# Binder substitutions against a DUF4296 domain-containing protein from Bacteroidota

Target sequence: MITFLALTGGCISEKSEDKQITANDSLISLMVDIHLTEARLMQIRARGDNADTFAERLYDSLFEYHNCTRSSYELKLKALTANPEEYIQTYDSVIARIEQLKK

Starting minibinder sequence: EAFYIFERFQAVLDEAKEKFDDNDDIDRIAELVDELFDAIEDGDNDRVKELLKEAKDILDEAEKSGKKDVKKWFRILKRQVKLFEQAVAFILN

Predicted complex (target, then binder):
């Protein structure tokens, strides 16, 4: 999905302004998938099942699909805190996508 | 360990605590997040709803009355609470 965004967690590793919009959409897609995965893990744990083994495999597959690493993702989120307007815009997009899926 | 949403929420709170030492609203939100995790593990859905409502109320008031610098952190935390609310919706129903 994000090979042209390669190496930096689905981010553009090449300087292309047109790809900046695609890179933001790729991060939002990853964030949506992470949060949907978290909701599923909460259900598994609420039923009394062991979520930890499931979580490890699910996150590995999810980061691989998005061509991203856990540490790269965390760095991007930490960088968003330094840029509050971008943080809010990004998270509002994630929230809106999740709301759309619930309909 | 188990949920990135808790780790991310805690990371944002830790950064805010570094910037705004002794902020009562930030400290209370951090406490509510810990209580929320416990309530989810206990299956206490009424308490989960109460904690989310209290967090939203605190953040709404803090955003209105906060200084510019801390106000942006309350805006960020409101999104984390909303995202958390969306994630737990599958448990509440």
């Amino acid at each position: 999905m994000i090979t042209f965004l390669a190496l930096t967690g689905g981010c553009i590793s090449e300087k292309s302004e047109d790809k900046q919009i695609t890179a933001n959409d790729s991060l939002i897609s990853l964030m949506v998938d992470i949060h949907l995965t978290e909701a599923r893990l909460m259900q598994i744990r609420a039923r009394g099942d062991n979520a930890d083994t499931f979580a490890e495999r699910l996150y590995d597959s999810l980061f691989e699909y998005h061509n991203c690493t856990r540490s790269s993702y965390e760095l991007k989120l930490k960088a968003l805190t330094a840029n509050p307007e971008e943080y809010i815009q990004t998270y509002d997009s994630v929230i809106a996508r999740i709301e759309q899926l619930k309909k | 360990e188990a949920f990135y949403i808790f780790e991310r929420f805690q990371a944002v709170l830790d950064e805010a605590k570094e910037k705004f030492d002794d902020n009562d609203d930030i400290d209370r939100i951090a406490e509510l997040v810990d209580e929320l995790f416990d309530a989810i593990e206990d299956g206490d859905n009424d308490r989960v709803k109460e904690l989310l409502k209290e967090a939203k109320d605190i953040l709404d008031e803090a955003e209105k009355s906060g200084k510019k610098d801390v106000k942006k952190w309350f805006r960020i935390l409101k999104r984390q609470v909303k995202l958390f609310e969306q994630a737990v919706a599958f448990i509440l129903n």

All structures and binding effects described here are computed predictions, not experimental measurements.

## Gln86Pro + Ile91Lys

In the binder's fourth helix, Gln86 lies against target Ile95, Ile98 and Glu99, hydrogen-bonding to Glu99 and the Ile95 backbone, while Ile91 grazes target Met42 and Gln43. The predicted effect of replacing both is impaired binding relative to the starting design, which remains the baseline. Lys91 gains a backbone hydrogen bond to target Gln43, but Pro86 retains only Ile98. Proline lacks an amide hydrogen and may distort the helix.

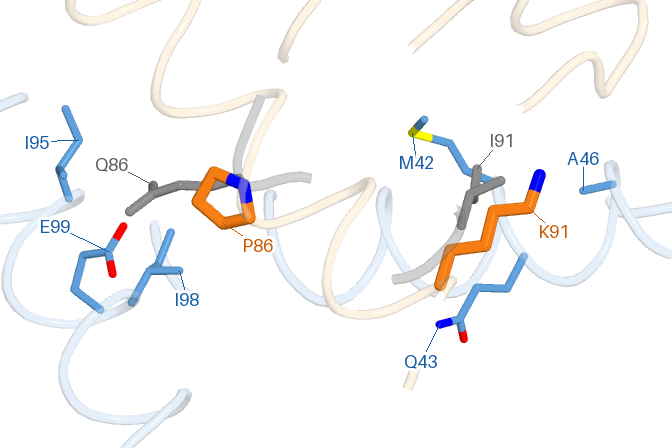
Gln86Pro + Ile91Lys with target Gln43, Ile95, Ile98 and Glu99; old side chains are gray, new ones orange and target residues blue. Here and below, any dashes link polar atoms that lie close in one sampled model; the text goes by what most predictions agree on, which may be fewer bonds.

## Arg79Glu

Binder Arg79, also in helix 4, rests on target Ile88, Tyr91 and Ile95 and forms a salt bridge with Asp92. The substitution is predicted to reduce affinity and is dropped. Glu79 keeps only the packing on Ile88 and brings a negative charge near Asp92, probably turning attraction into repulsion.

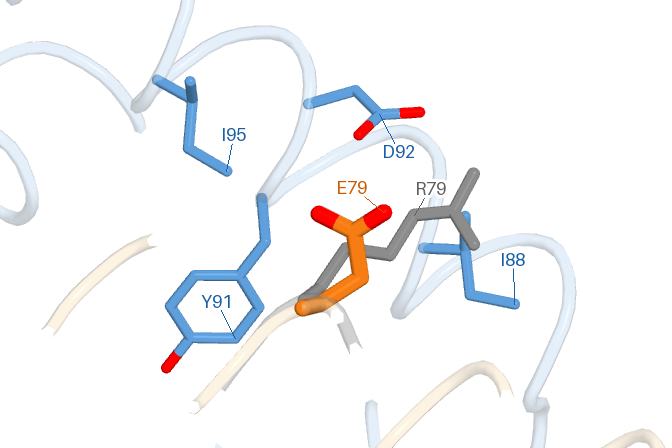
Arg79Glu with target Ile88, Tyr91, Asp92 and Ile95.

## Gln80Tyr + Ala87Tyr

On the same helix, Gln80 hydrogen-bonds to target Tyr87, and Ala87 sits against target Ala39 and Met42. This mutant is computed to be unfavorable for binding and is set aside. Tyr80 keeps the hydrogen bond and adds packing, while the binder's new Tyr87 reaches target His35 and Glu38. The added contacts do not explain the loss.

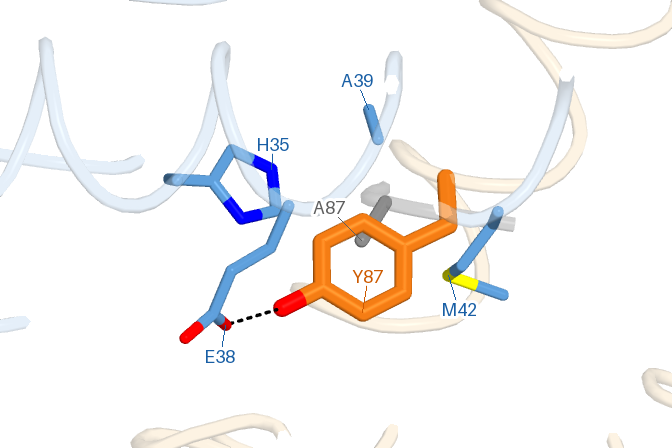
Ala87Tyr with target His35, Glu38, Ala39 and Met42.

## Ala87Gln + Phe90Thr

Binder Ala87 shares target Ala39 with Phe90, a helical turn away, which also touches target Gln43. Introduced together, the substitutions leave predicted binding about the same, and the baseline stands. Gln87 adds packing on target His35 and Glu38 and a hydrogen bond to the His35 backbone, whereas Thr90 makes no lasting contact. A gain may be offsetting a loss.

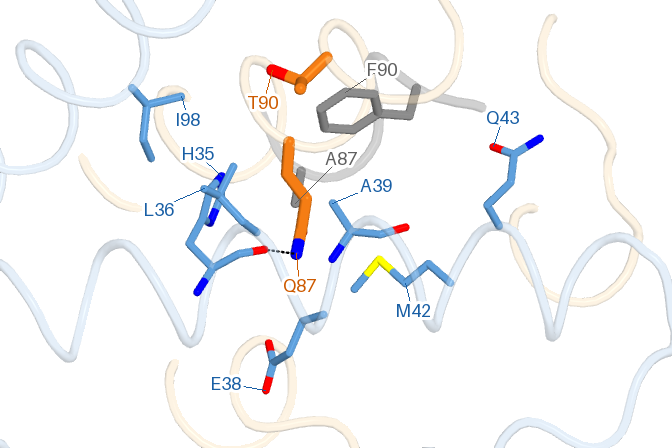
Ala87Gln + Phe90Thr with target His35, Glu38, Ala39, Met42 and Gln43.

## Glu1Arg + Asn45Phe

Glu1, in the binder's N-terminal loop, lies near the like-charged target Asp52; Asn45, in helix 3, has no stable contact. Predicted binding improves, and this mutant becomes the baseline. Phe45 covers target Ala46, and binder Tyr4 shifts from target Arg70 to Tyr73 and Glu74. Arg1 merely acquires another like-charged neighbor, target Arg70, so the new packing is a plausible but unproven source of the gain.

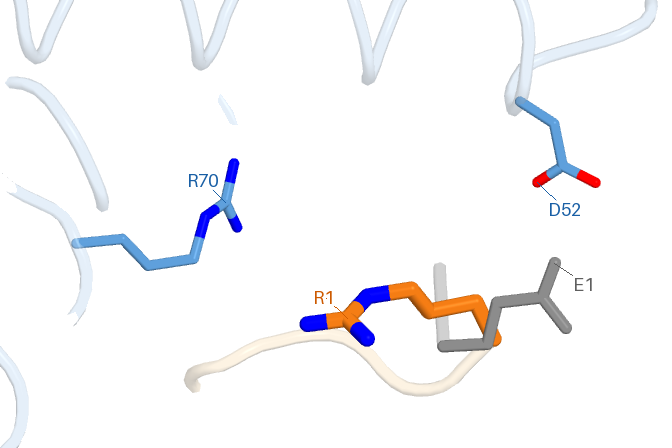
Glu1Arg with target Asp52 and Arg70.

## Phe3Leu + Tyr4Leu

Binder Phe3, in the loop, contacts target Glu38, Leu41 and Met42. Tyr4 begins helix 1, lying against target Ile34, Glu38, Tyr59, Tyr73 and Glu74 and hydrogen-bonding to Glu74. The pair probably impairs binding in the model and is not kept. Leu3 preserves its partners. Leu4 keeps a backbone hydrogen bond to Glu38 but packs only on Tyr59 and Arg70, suggesting that tyrosine's reach and hydroxyl matter.

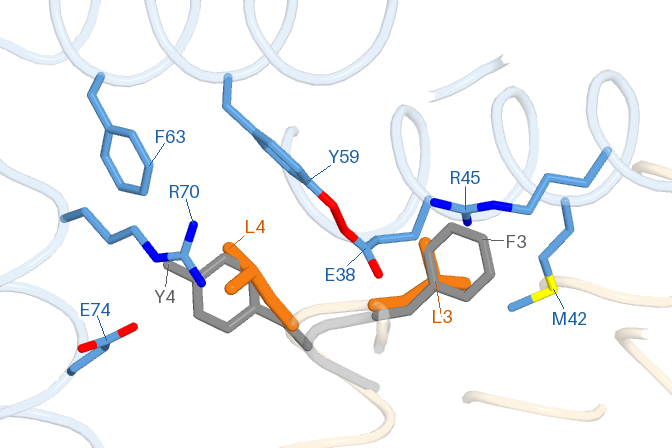
Phe3Leu + Tyr4Leu with target Glu38, Met42, Tyr59, Arg70 and Glu74.

## Glu15Thr + Arg79Ala

Glu15, in binder helix 1, now only brushes target Thr81; Arg79 still pairs with target Asp92 and lies on Tyr91 and Ile95. The mutant is classed as strongly affinity-reducing in the prediction and is discarded. Thr15 settles against Thr81, but Ala79 loses the salt bridge and most of the packing. As with glutamate here, losing arginine's length and positive charge is the likely cost.

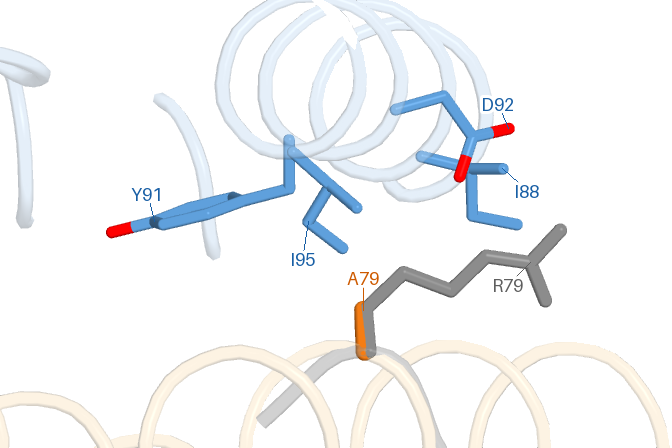
Arg79Ala with target Tyr91, Asp92 and Ile95.

## Ile76His + Phe84Tyr

In binder helix 4, Ile76 meets target Pro84 and Tyr87, while Phe84 lightly touches target Met42. The combination is predicted to be highly unfavorable for binding, so the baseline holds. His76 adds target Thr81 and Tyr84 packs on Met42, but binder Val12 loses target Tyr87. Both substitutions put polar groups against largely nonpolar surfaces, which may carry a desolvation penalty.

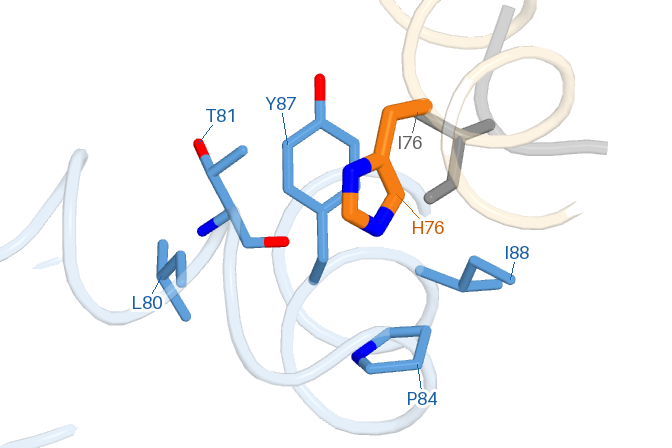
Ile76His with target Thr81, Pro84 and Tyr87.

## Glu41Asp

Glu41, in binder helix 2, packs against target Arg45 and forms a salt bridge with it. Shortening this side chain boosts predicted binding, and Asp41 is carried forward. The salt bridge survives without the packing. Aspartate has less flexibility to lose on pairing, though the contacts offer no clear explanation.

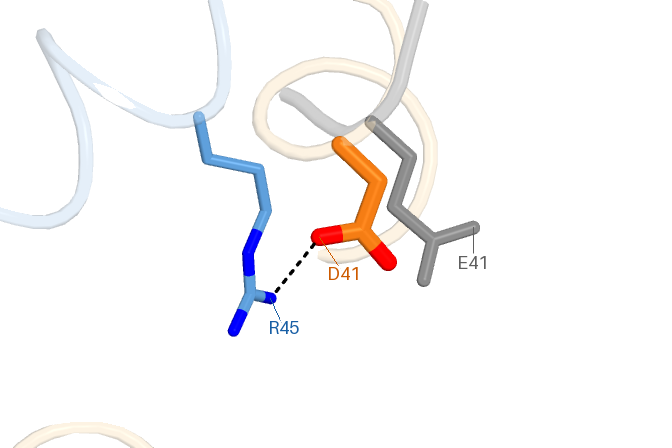
Glu41Asp with target Arg45.

## Tyr4Leu + Ile91Val

Binder Tyr4 still bonds to target Glu74, and Ile91 now contacts target Ala39, Met42 and Gln43. With both replaced, computed binding suffers, and neither is retained. Leu4 lies on target Ile34, Tyr59 and Phe63 but loses Tyr73 and Glu74. Val91 gives up Ala39 and a backbone hydrogen bond to Gln43. Either shortening could be responsible.

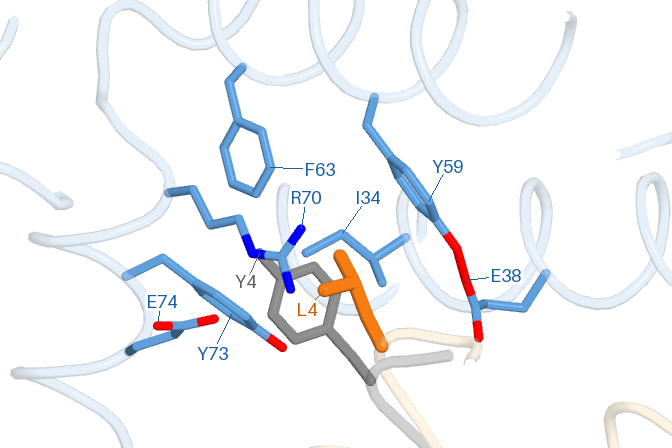
Tyr4Leu with target Ile34, Tyr59, Phe63, Tyr73 and Glu74.

## Arg1Met + Ile40Tyr

Binder Arg1 sits near the positive target Arg70, and Ile40, in helix 2, touches target Met42. The forecast is a probable improvement in binding, making this the new baseline. Met1 removes the like-charge pairing and makes a backbone hydrogen bond to target Arg45. Tyr40 both packs on Met42 and hydrogen-bonds to its backbone. Relief of repulsion and the new bonds may each contribute.

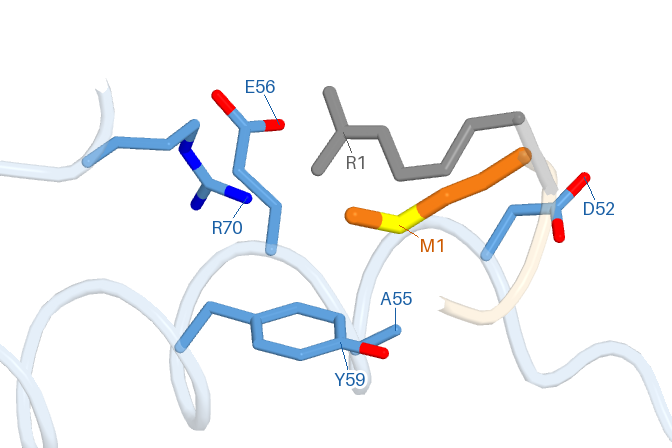
Arg1Met with target Asp52, Tyr59 and Arg70.

## Ile5Asn

Ile5, in binder helix 1, rests on target His35 and hydrogen-bonds through its backbone to target Glu38. The substitution is expected to lower affinity and is dropped. Asn5 adds hydrogen bonds to both residues, but binder Tyr4 loses its bond to target Glu74, and binder Arg8 its bonds to target Leu77 and Thr81. The local gain apparently comes at the neighbors' expense.

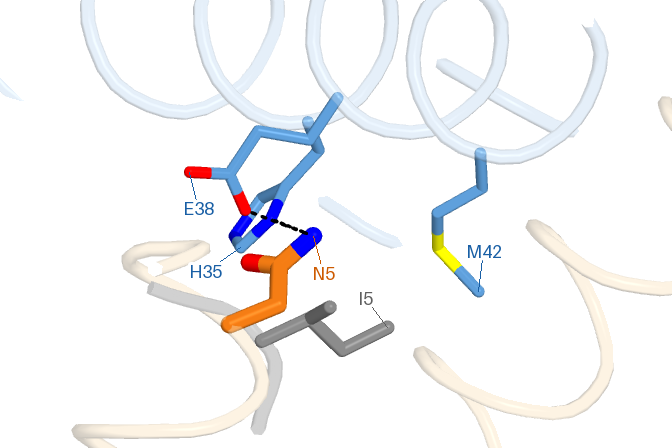
Ile5Asn with target His35 and Glu38.

## Tyr4Leu + Gln86Met

Binder Tyr4 spans target Glu38, Tyr59, Tyr73 and Glu74, while Gln86 hydrogen-bonds to target Glu99 and the Ile95 backbone. The pair is modelled as unfavorable for binding and is set aside. Met86 packs on target Ile95 and Ile98 without those bonds. Leu4 again loses Glu74, and binder Arg8 loses its hydrogen bonds, hinting at a disturbance along helix 1.

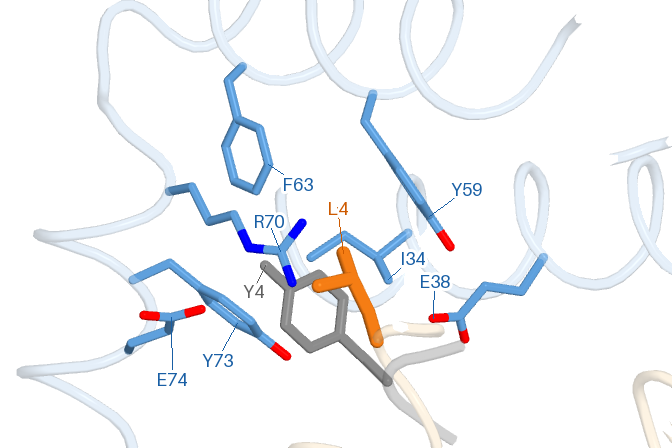
Tyr4Leu with target Glu38, Tyr59, Tyr73 and Glu74.

## Arg8Ala

Arg8, in binder helix 1, lies along target Leu77 and hydrogen-bonds to its backbone and to target Thr81. Placed in the baseline, alanine severely impairs predicted binding and is not kept. Ala8 only skims target Tyr91, and binder Phe3, Tyr4 and Phe6 each lose some packing. Arginine's long, hydrogen-donating side chain probably anchors this helix.

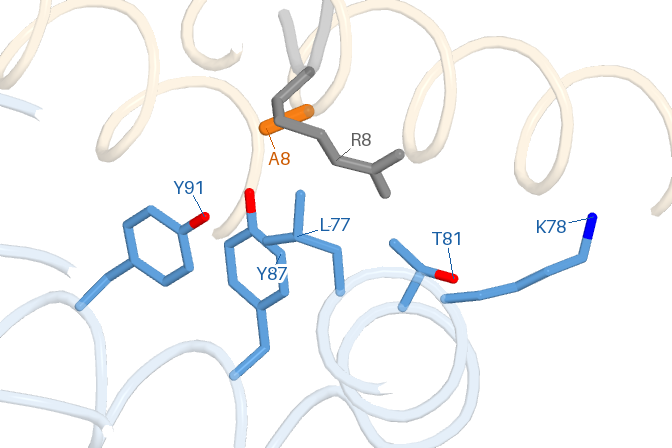
Arg8Ala with target Leu77, Thr81 and Tyr91.

## Lys82Val + Phe90Leu

In binder helix 4, Lys82 touches target Ile95; Phe90 now covers target Leu36, Ala39 and Ile98, with a backbone hydrogen bond to Gln43. Predicted binding suffers greatly, and the baseline stays. Val82 keeps Ile95, but Leu90 holds only Ala39. Since the earlier mutant containing Thr90 was neutral, the lost ring is an uncertain explanation; valine's poor helix propensity may also matter.

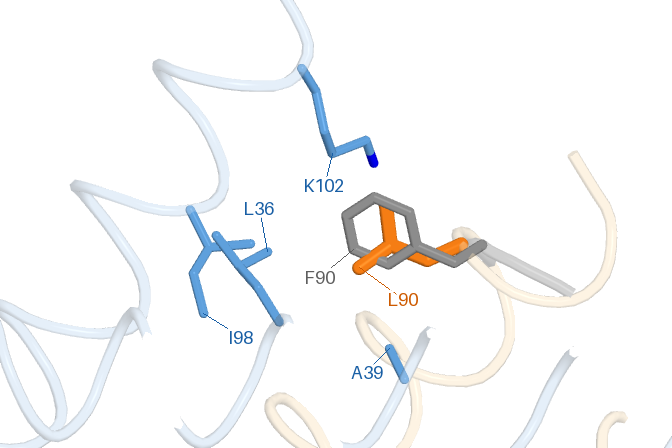
Phe90Leu with target Leu36, Ala39 and Ile98.

## Ala2Lys + Gln86Met

Ala2, in the binder's loop, makes no persistent contact, while Gln86 lies on target Ile95 and Ile98 and bonds to Glu99 and the Ile95 backbone. The model indicates improved binding, and both substitutions join the baseline. Lys2 also lacks a stable partner. Met86 packs on all three target residues, and binder Ile91 reaches target Ala46. Methionine may suit this isoleucine-rich patch, with the earlier loss owing to Leu4, though Lys2 could contribute indirectly.

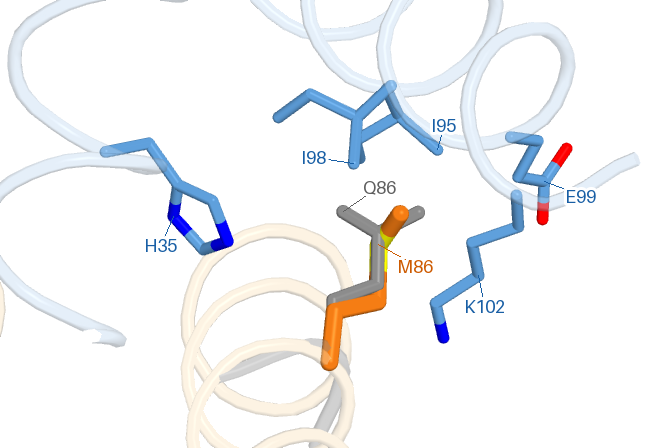
Gln86Met with target Ile95, Ile98 and Glu99.

## Tyr4Leu + Leu13Val

Binder Tyr4 retains its contacts with target Tyr73 and Glu74; Leu13, in the same helix, has no regular target partner. The mutant is predicted to be affinity-reducing and is discarded. Val13 likewise stays clear of the target. Leu4 packs broadly, including on target Ile34, Phe63 and Arg70, yet again loses Tyr73 and Glu74. Nonpolar contact seems a poor replacement for tyrosine's interactions.

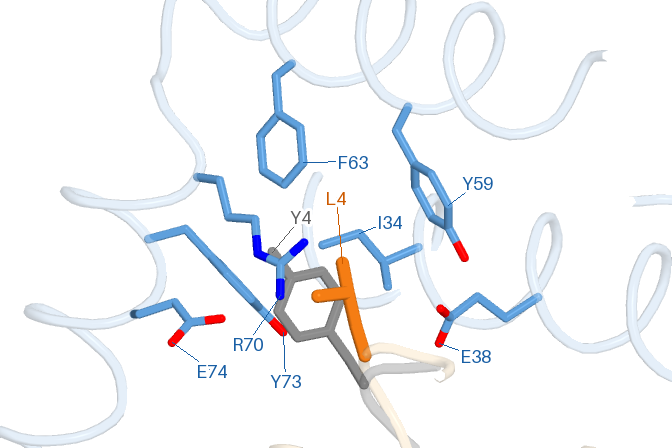
Tyr4Leu with target Ile34, Phe63, Arg70, Tyr73 and Glu74.

## Phe3Leu + Arg8Ala

Binder Phe3 contacts target Glu38, Leu41, Met42 and Arg45, and Arg8 bonds to target Leu77 and Thr81. The pair is computed to be unfavorable for binding and is dropped. Leu3 loses Arg45, and Ala8 loses its hydrogen bonds. The latter probably accounts for much of the decline, although the contacts do not explain why it is milder than with Arg8Ala alone.

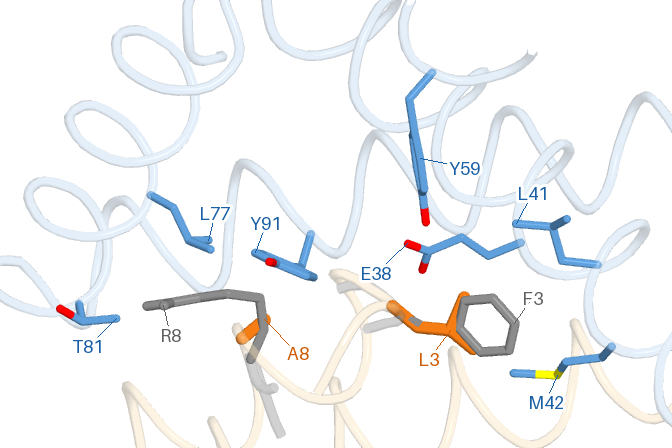
Phe3Leu + Arg8Ala with target Glu38, Leu41, Met42, Leu77 and Thr81.

## The resulting design

The best design carries Glu1Met + Ala2Lys + Ile40Tyr + Glu41Asp + Asn45Phe + Gln86Met. It is predicted to bind far better than the starting design, with a confidently modelled interface.

Final sequence: MKFYIFERFQAVLDEAKEKFDDNDDIDRIAELVDELFDAYDDGDFDRVKELLKEAKDILDEAEKSGKKDVKKWFRILKRQVKLFEMAVAFILN

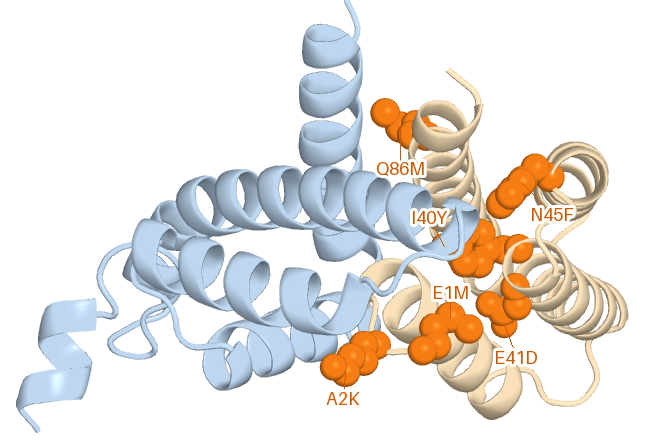
The whole final complex, with the target pale blue, the binder pale orange and side chains that differ from the start as orange spheres.

## What the predictions favor

Binder helices 1 and 4 carry most of the interface. Substitutions made alone support arginine at position 8, reaching target Leu77 and Thr81; arginine at 79, pairing with target Asp92; and isoleucine over asparagine at 5. Aspartate is preferred to glutamate at 41, although its salt bridge to target Arg45 is absent from the final model.

Paired substitutions give less direct support for tyrosine at binder position 4, bonding to target Glu74, and for an uncharged residue at 1. They also favor aromatic rings at 40 and 45, over target Met42 and Ala46, and nonpolar side chains at 76, against target Pro84 and Tyr87, and at 86, against target Ile95 and Ile98.

The predictions argue against shortening either arginine, placing an acid beside target Asp92 or putting proline in helix 4. Extra contacts alone are no guarantee of better predicted binding, especially when neighboring hydrogen bonds are lost.